The target is an archaeal 6-pyruvoyl tetrahydropterin synthase.

Target sequence: MQVKMDGWQAGLRFSAAHFIPSHNKCSRLHGHDYAIMVRIWGDPVDGIVVDYDDITRYVMSIIGVMDHKLLIPIRSDVIKHVCRNGVCEISYNDKKLSVAESDVCLCDTTSSSSEDLSKHISMKLAEKLKDAKNVKGLEIGVQEGPGQGAYSEVIINE

Starting binder: GFIEEVLELIEKVPEYDDEDAEYAARILKMYIEILEDYSEDSPIYQSVKENMEAYVEILKELQ

All structures and changes in binding described here come from a computational model of the interface, and none is measured.

The first variant is Asp20→Pro, in the binder's second helix, where the aspartate rests against target Arg84 and hydrogen-bonds to the backbone of Asn85. The calculation disfavors it. Proline makes no lasting contact, and binder Tyr55 also stops packing on target Cys83. The loss of the hydrogen bond, which proline's ring cannot make, is a likely contributor.

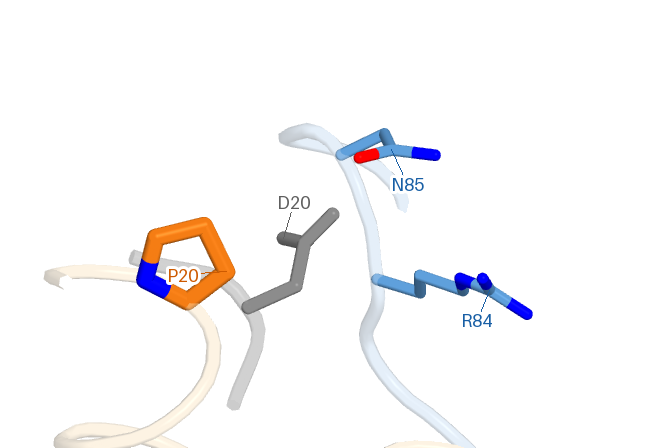
Asp20→Pro beside target Arg84 and Asn85, with the old side chain in gray, the new one in orange and target residues in blue. Throughout, dashed lines are the polar contacts of just the one model drawn; the text goes by what most predictions agree on, which may be fewer bonds.

Leu59→Ile changes a residue in the third helix that has no consistent contact with the target. The result is a predicted gain, and this becomes the parent sequence. Isoleucine makes no such contact either, so the interface offers no explanation; the effect may lie in the binder's own packing.

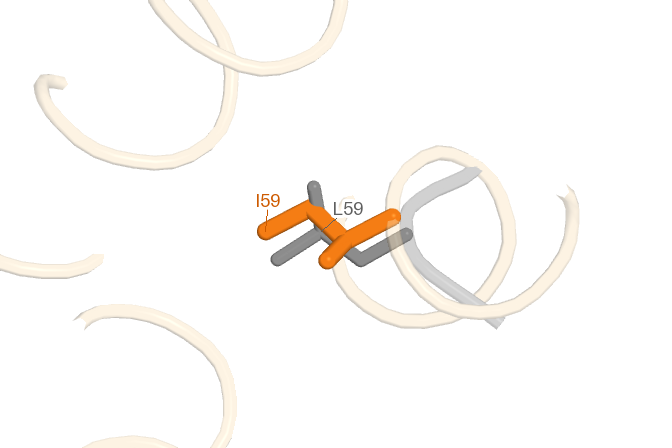
Leu59→Ile, with no target residue near enough to be drawn.

Ile34→Val shortens a second-helix side chain that lies against target Ile74 and Arg75. Predicted binding is essentially unchanged, and the parent keeps isoleucine. Valine reaches Arg75 but not Ile74, which suggests that a little bulk can be spared here.

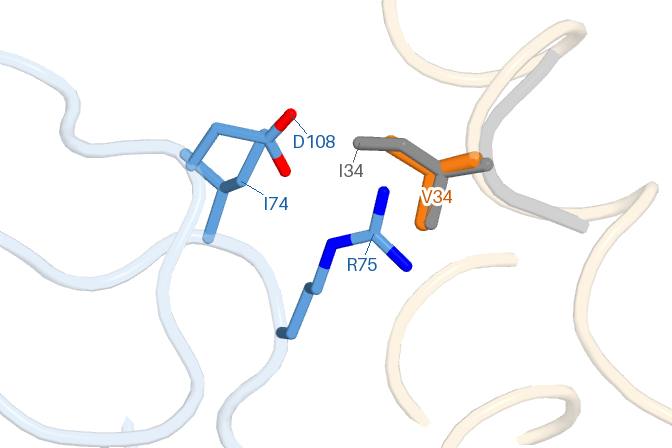
Ile34→Val with target Ile74, Arg75 and Asp108.

Glu61→Gln neutralizes a residue near the end of the third helix that forms a salt bridge with target Arg84. This variant is expected to be a weaker binder. Glutamine finds no steady partner, and binder Pro43 loses touch with target Asp77. Since the two side chains are nearly the same size, the charge is probably what holds the arginine.

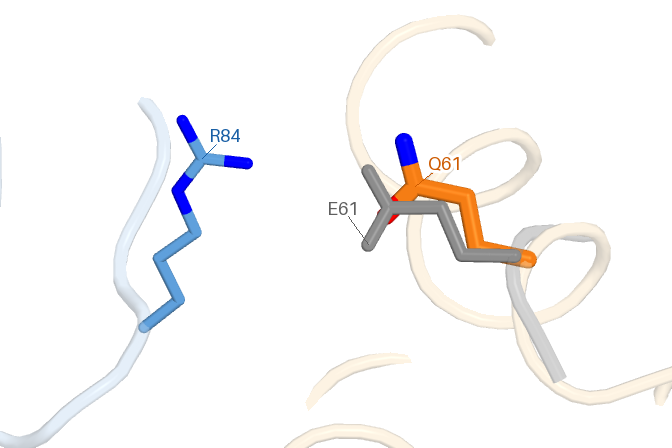
Glu61→Gln with target Arg84.

In the middle of that helix, Asn51→Ser replaces an amide that hydrogen-bonds to the backbone of target Ile79 and His81 while leaning on Lys80. The substitution is predicted to impair binding. Serine only grazes Lys80 and appears too short to engage this stretch of the target.

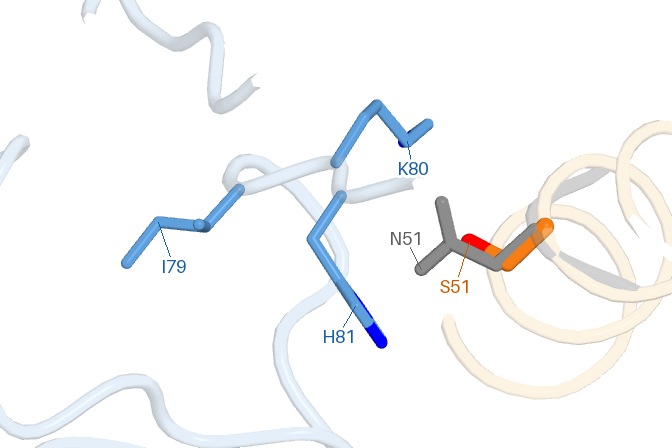
Asn51→Ser with target Ile79, Lys80 and His81.

Ile27→Val and Ile58→Val come together. Ile27, in the second helix, just brushes target Leu106, and Ile58, in the third, sits against Arg84. The calculation favors the pair, and both join Ile59 in the parent sequence. Val27 now packs on Leu106, as does binder Tyr23, and Val58 retains Arg84. Binder Tyr31 makes a hydrogen bond to the backbone of target Ile74, although Ser47 loses its bond to Lys80 and Asp20 approaches the like charge of Glu101. Smaller side chains may let the helices settle closer, but neither substitution can be credited separately.

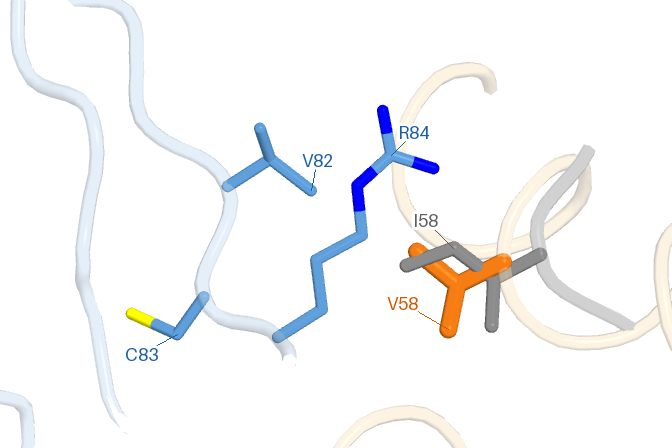
Ile58→Val with target Val82, Cys83 and Arg84.

Glu50→Asp shortens a third-helix acid that is paired with target Lys80. The calculation sees little difference, and glutamate stays. Aspartate hardly reaches the lysine, so this salt bridge seems to contribute less than the one at Glu61.

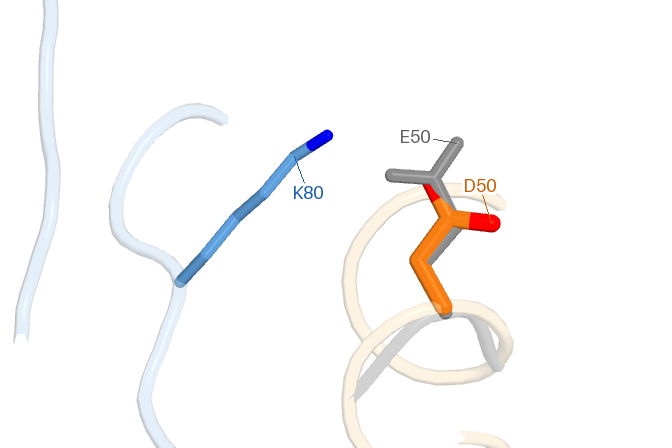
Glu50→Asp with target Lys80.

The next variant combines Tyr23→Phe, in the second helix, with Ala54→Arg, in the third. The tyrosine lies across target Cys83, Glu101 and Leu106, and the alanine touches Val82. Predicted binding stays about level, and neither is adopted. Phenylalanine preserves the ring's contacts, while arginine keeps Val82 and extends to Lys80. Both may be tolerated, or their effects may cancel.

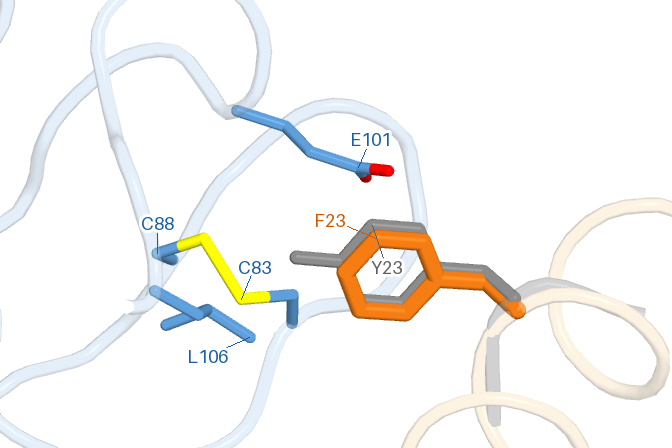
Tyr23→Phe with target Cys83, Cys88, Glu101 and Leu106.

Ile34→Leu moves the branch point of a side chain that, in the current parent, touches target Ile74, Arg75 and Asp108. This is a predicted loss. Leucine keeps Ile74 and Arg75 but misses Asp108, and binder Tyr31 loses its bond to the Ile74 backbone, while Ser47 gains one to the backbone of target Asp77. Given that valine is tolerated, the site may prefer branching at the β-carbon, close to the helix.

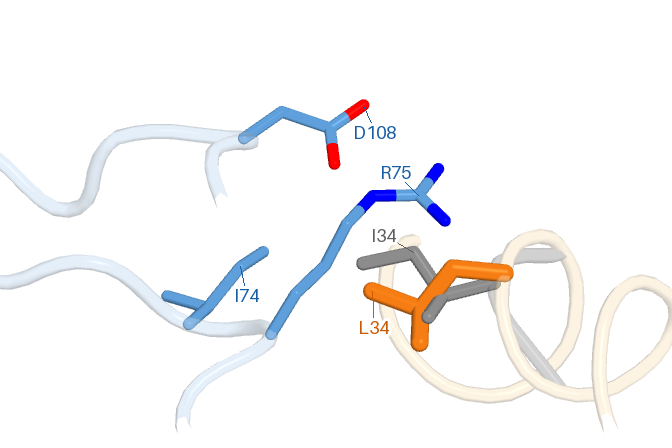
Ile34→Leu with target Ile74, Arg75 and Asp108.

Tyr55→Phe removes the hydroxyl from a third-helix residue that lies along target His81, Val82 and Cys83, hydrogen-bonding to His81 and to the Cys83 backbone. The calculation strongly disfavors it, and the parent stands. The model no longer places the binder with confidence, so there are no new contacts to read. With only the hydroxyl missing, its hydrogen bonds to the target strand look central to the interface.

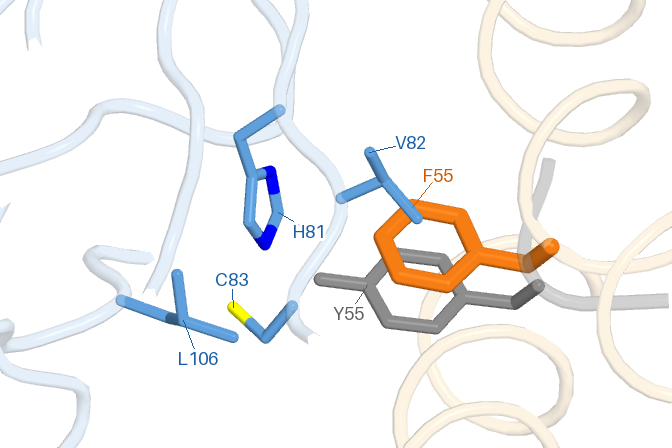
Tyr55→Phe with target His81, Val82, Cys83 and Leu106.

Asp20→Glu is paired with Ile59→Leu, which restores the starting residue. Asp20 contacts target Arg84 and the Asn85 backbone and sits near Glu101, whereas Ile59 has no regular partner on the target. The outcome is a large predicted loss, and both are discarded. No reliable binding mode emerges. The reversion undoes an earlier gain, but this variant alone cannot divide the effect between the substitutions.

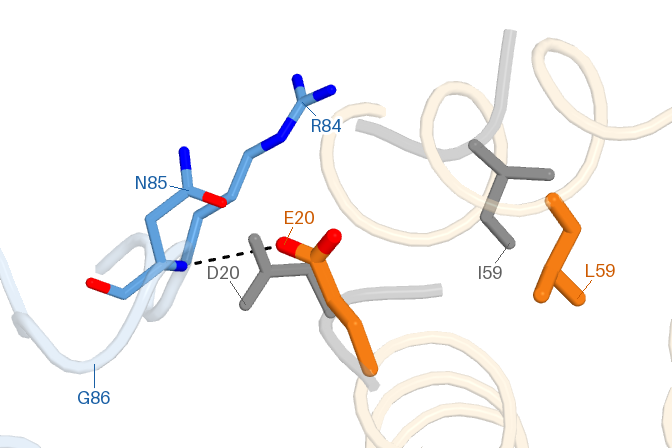
The Asp20→Glu and Ile59→Leu variant, with target Arg84, Asn85 and Gly86.

Tyr55→Lys puts a flexible, positive side chain in place of the ring that packs and hydrogen-bonds along target His81 to Cys83. It is predicted to impair binding, though less than phenylalanine does. Lysine keeps a bond to the Cys83 backbone and forms a salt bridge with Glu101, but gives up His81 and Val82, and the binder shifts. Binder Tyr23 now bonds to Glu101 and Met30 meets Leu106 and Asp108, while Asp20 leaves its target neighbors. A hydrogen-bond donor seems to rescue part of the tyrosine's role, without replacing its fit.

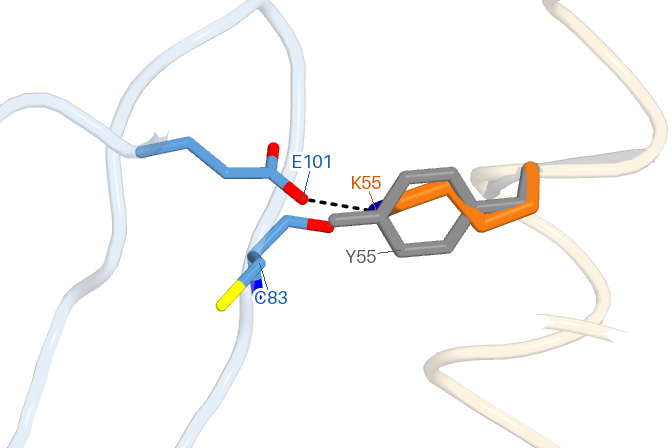
Tyr55→Lys with target Cys83 and Glu101, the old binder superimposed on the new pose.

Tyr23→Val exchanges the ring covering target Cys83, Glu101 and Leu106 for a small branched group. The calculation is roughly indifferent, so tyrosine remains. Valine touches only Glu101, and binder Ser47 recovers its bond to target Lys80. Despite its broad footprint, this tyrosine appears much less important than Tyr55.

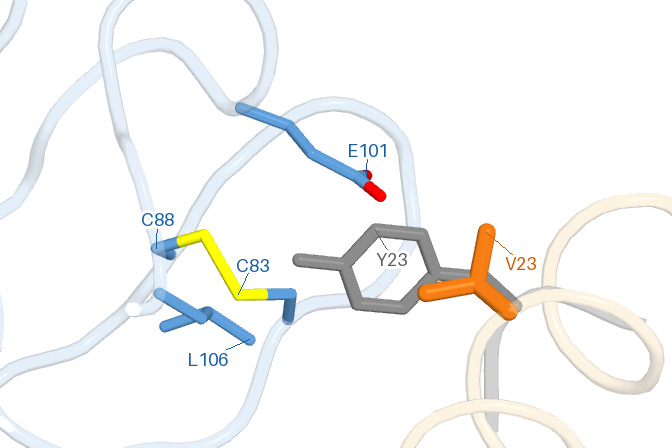
Tyr23→Val with target Cys83, Cys88, Glu101 and Leu106.

Ile34→Tyr brings an aromatic ring to the position facing target Ile74, Arg75 and Asp108. The variant is expected to be a much weaker binder. Tyrosine touches only Arg75, and that arginine loses both its salt bridge with binder Asp37 and its hydrogen bond with Tyr38. Binder Pro43 also leaves target Asp77, though Ser47 bonds to its backbone, and Glu33 comes near the like-charged Asp108. The ring is probably too bulky, disrupting the polar contacts around Arg75.

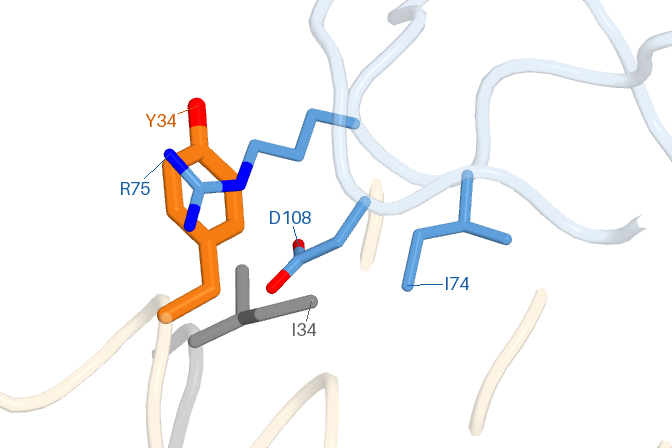
Ile34→Tyr with target Ile74, Arg75 and Asp108.

Val27→Tyr enlarges the second-helix residue that rests on target Leu106. This gives a large predicted loss, and valine is retained. The model finds no convincing arrangement of the complex, so the reason is uncertain, but a ring may simply not fit between the helix and the target.

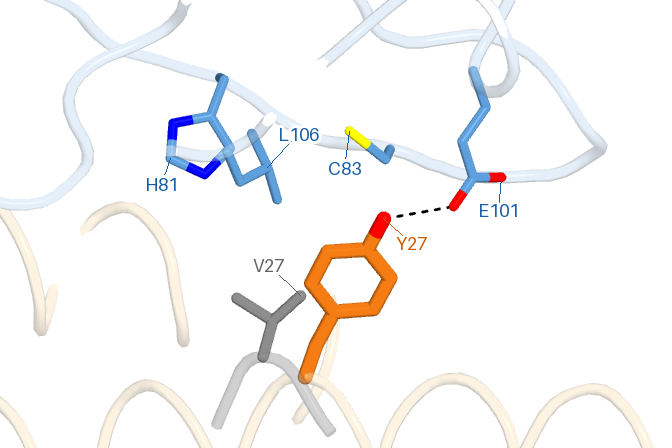
Val27→Tyr with target His81, Cys83, Glu101 and Leu106.

Ser47→Asn lengthens a residue early in the third helix that hydrogen-bonds to the backbone of target Ser76 and touches Asp77. It is predicted to improve binding and enters the parent sequence. Asparagine keeps those contacts, adds hydrogen bonds to the Ile79 backbone and to Lys80, and packs on Val78. Binder Ile44 also reaches Asp77, while Tyr31 loses its bond to the Ile74 backbone. With more reach and both a donor and an acceptor, the amide seems better able than serine to span this loop.

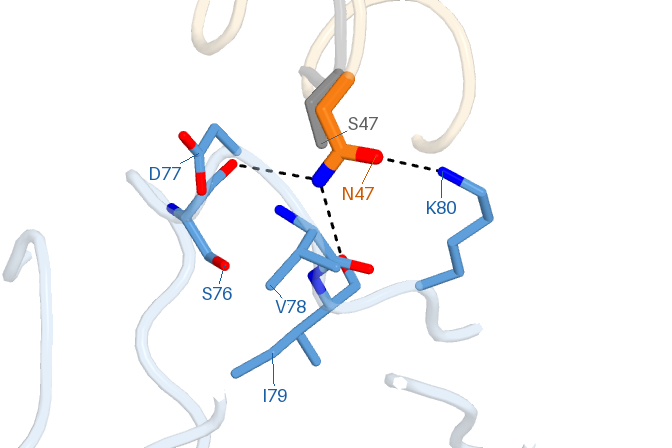
Ser47→Asn with target Ser76, Asp77, Val78, Ile79 and Lys80.

Tyr38→Glu places an acid in the loop after the second helix, where the tyrosine hydrogen-bonds to target Arg75. The calculation disfavors the change. Glutamate does form a salt bridge with Arg75, and binder Asn47 gains packing on Ser76, but Tyr23 loses target Leu106 and Asn51 loses Lys80. Binder Asp37 already pairs with this arginine, so another acid beside it may add too little to offset those losses.

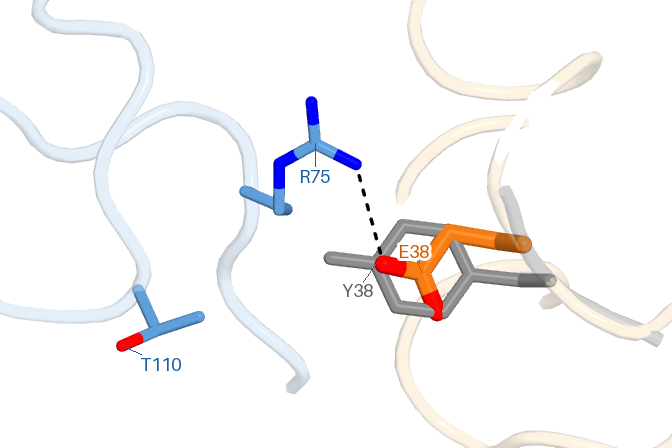
Tyr38→Glu with target Arg75 and Thr110.

Asn51→Ile substitutes a hydrocarbon for the amide that bonds to the backbone of target Ile79 and His81 and touches Lys80. Predicted binding is about the same, and asparagine stays. Isoleucine trades the hydrogen bonds for packing on Lys80 and His81. Binder Asn47 and Glu50 also pack on Lys80 and Tyr31 regains the Ile74 backbone, while Tyr23 leaves Leu106, Tyr55 stops packing on Cys83 and Asp20 moves away from Glu101. Taken with the serine result, this suggests that either hydrogen bonding or packing will serve, provided the side chain is large enough.

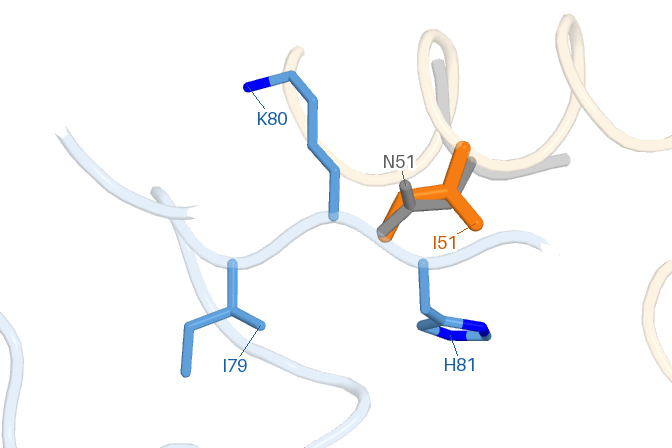
Asn51→Ile with target Ile79, Lys80 and His81.

Asp20→Glu, now on its own, adds a methylene to the acid that touches target Arg84, bonds to the Asn85 backbone and lies near Glu101. It is predicted to impair binding severely and is not kept. Glutamate preserves all these contacts and adds packing on Asn85, and only the contact of binder Tyr23 with target Leu106 disappears. The contacts do not explain so large a drop. This substitution could, however, account for much of the loss seen when it accompanies Ile59→Leu.

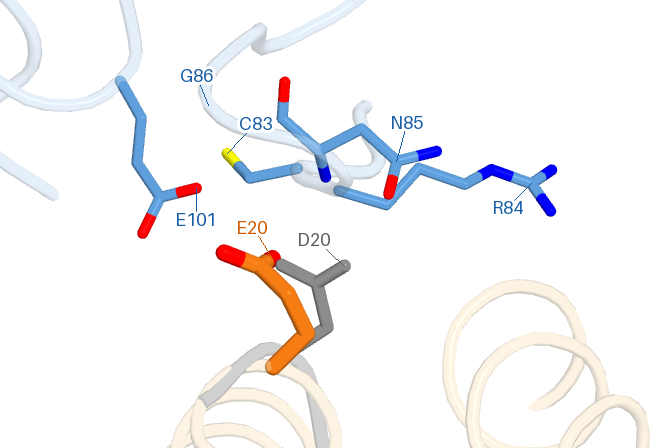
Asp20→Glu with target Cys83, Arg84, Asn85, Gly86 and Glu101.

The best design overall carries Ile27→Val, Ser47→Asn, Ile58→Val and Leu59→Ile. It has a confidently modelled interface and is expected to be a much stronger binder than the starting sequence.

Final binder: GFIEEVLELIEKVPEYDDEDAEYAARVLKMYIEILEDYSEDSPIYQNVKENMEAYVEVIKELQ

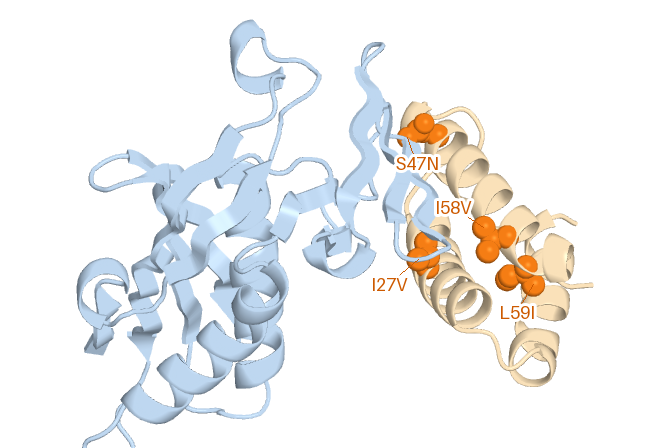
The final complex, with the target in pale blue, the binder in pale orange and side chains that differ from the start as orange spheres.

The predictions favor a binder whose second and third helices follow the target's loop and strand from Ile74 to Asn85. On the binder, Tyr55 is best kept whole, with its ring along the strand and its hydroxyl bonded to target His81 and the Cys83 backbone. Position 47 favors asparagine over serine against the loop, and position 51 accepts asparagine or isoleucine but suffers with serine. Around target Arg84 and Asn85, the model prefers a charged Glu61 and specifically aspartate at position 20. At target Arg75, it prefers Tyr38 beside Asp37 over a second acid.

Compact, β-branched side chains suit the packing positions: isoleucine or valine at 34, and valines at 27 and 58, favored as a pair. Isoleucine is also preferred at 59, though it makes no steady target contact. Positions 23 and 50 look forgiving. The changes the predictions weigh most heavily against are tyrosine at 27 or 34, glutamate at 20 and phenylalanine at 55, and a new salt bridge at 38 or 55 does not make up for the tyrosine it replaces.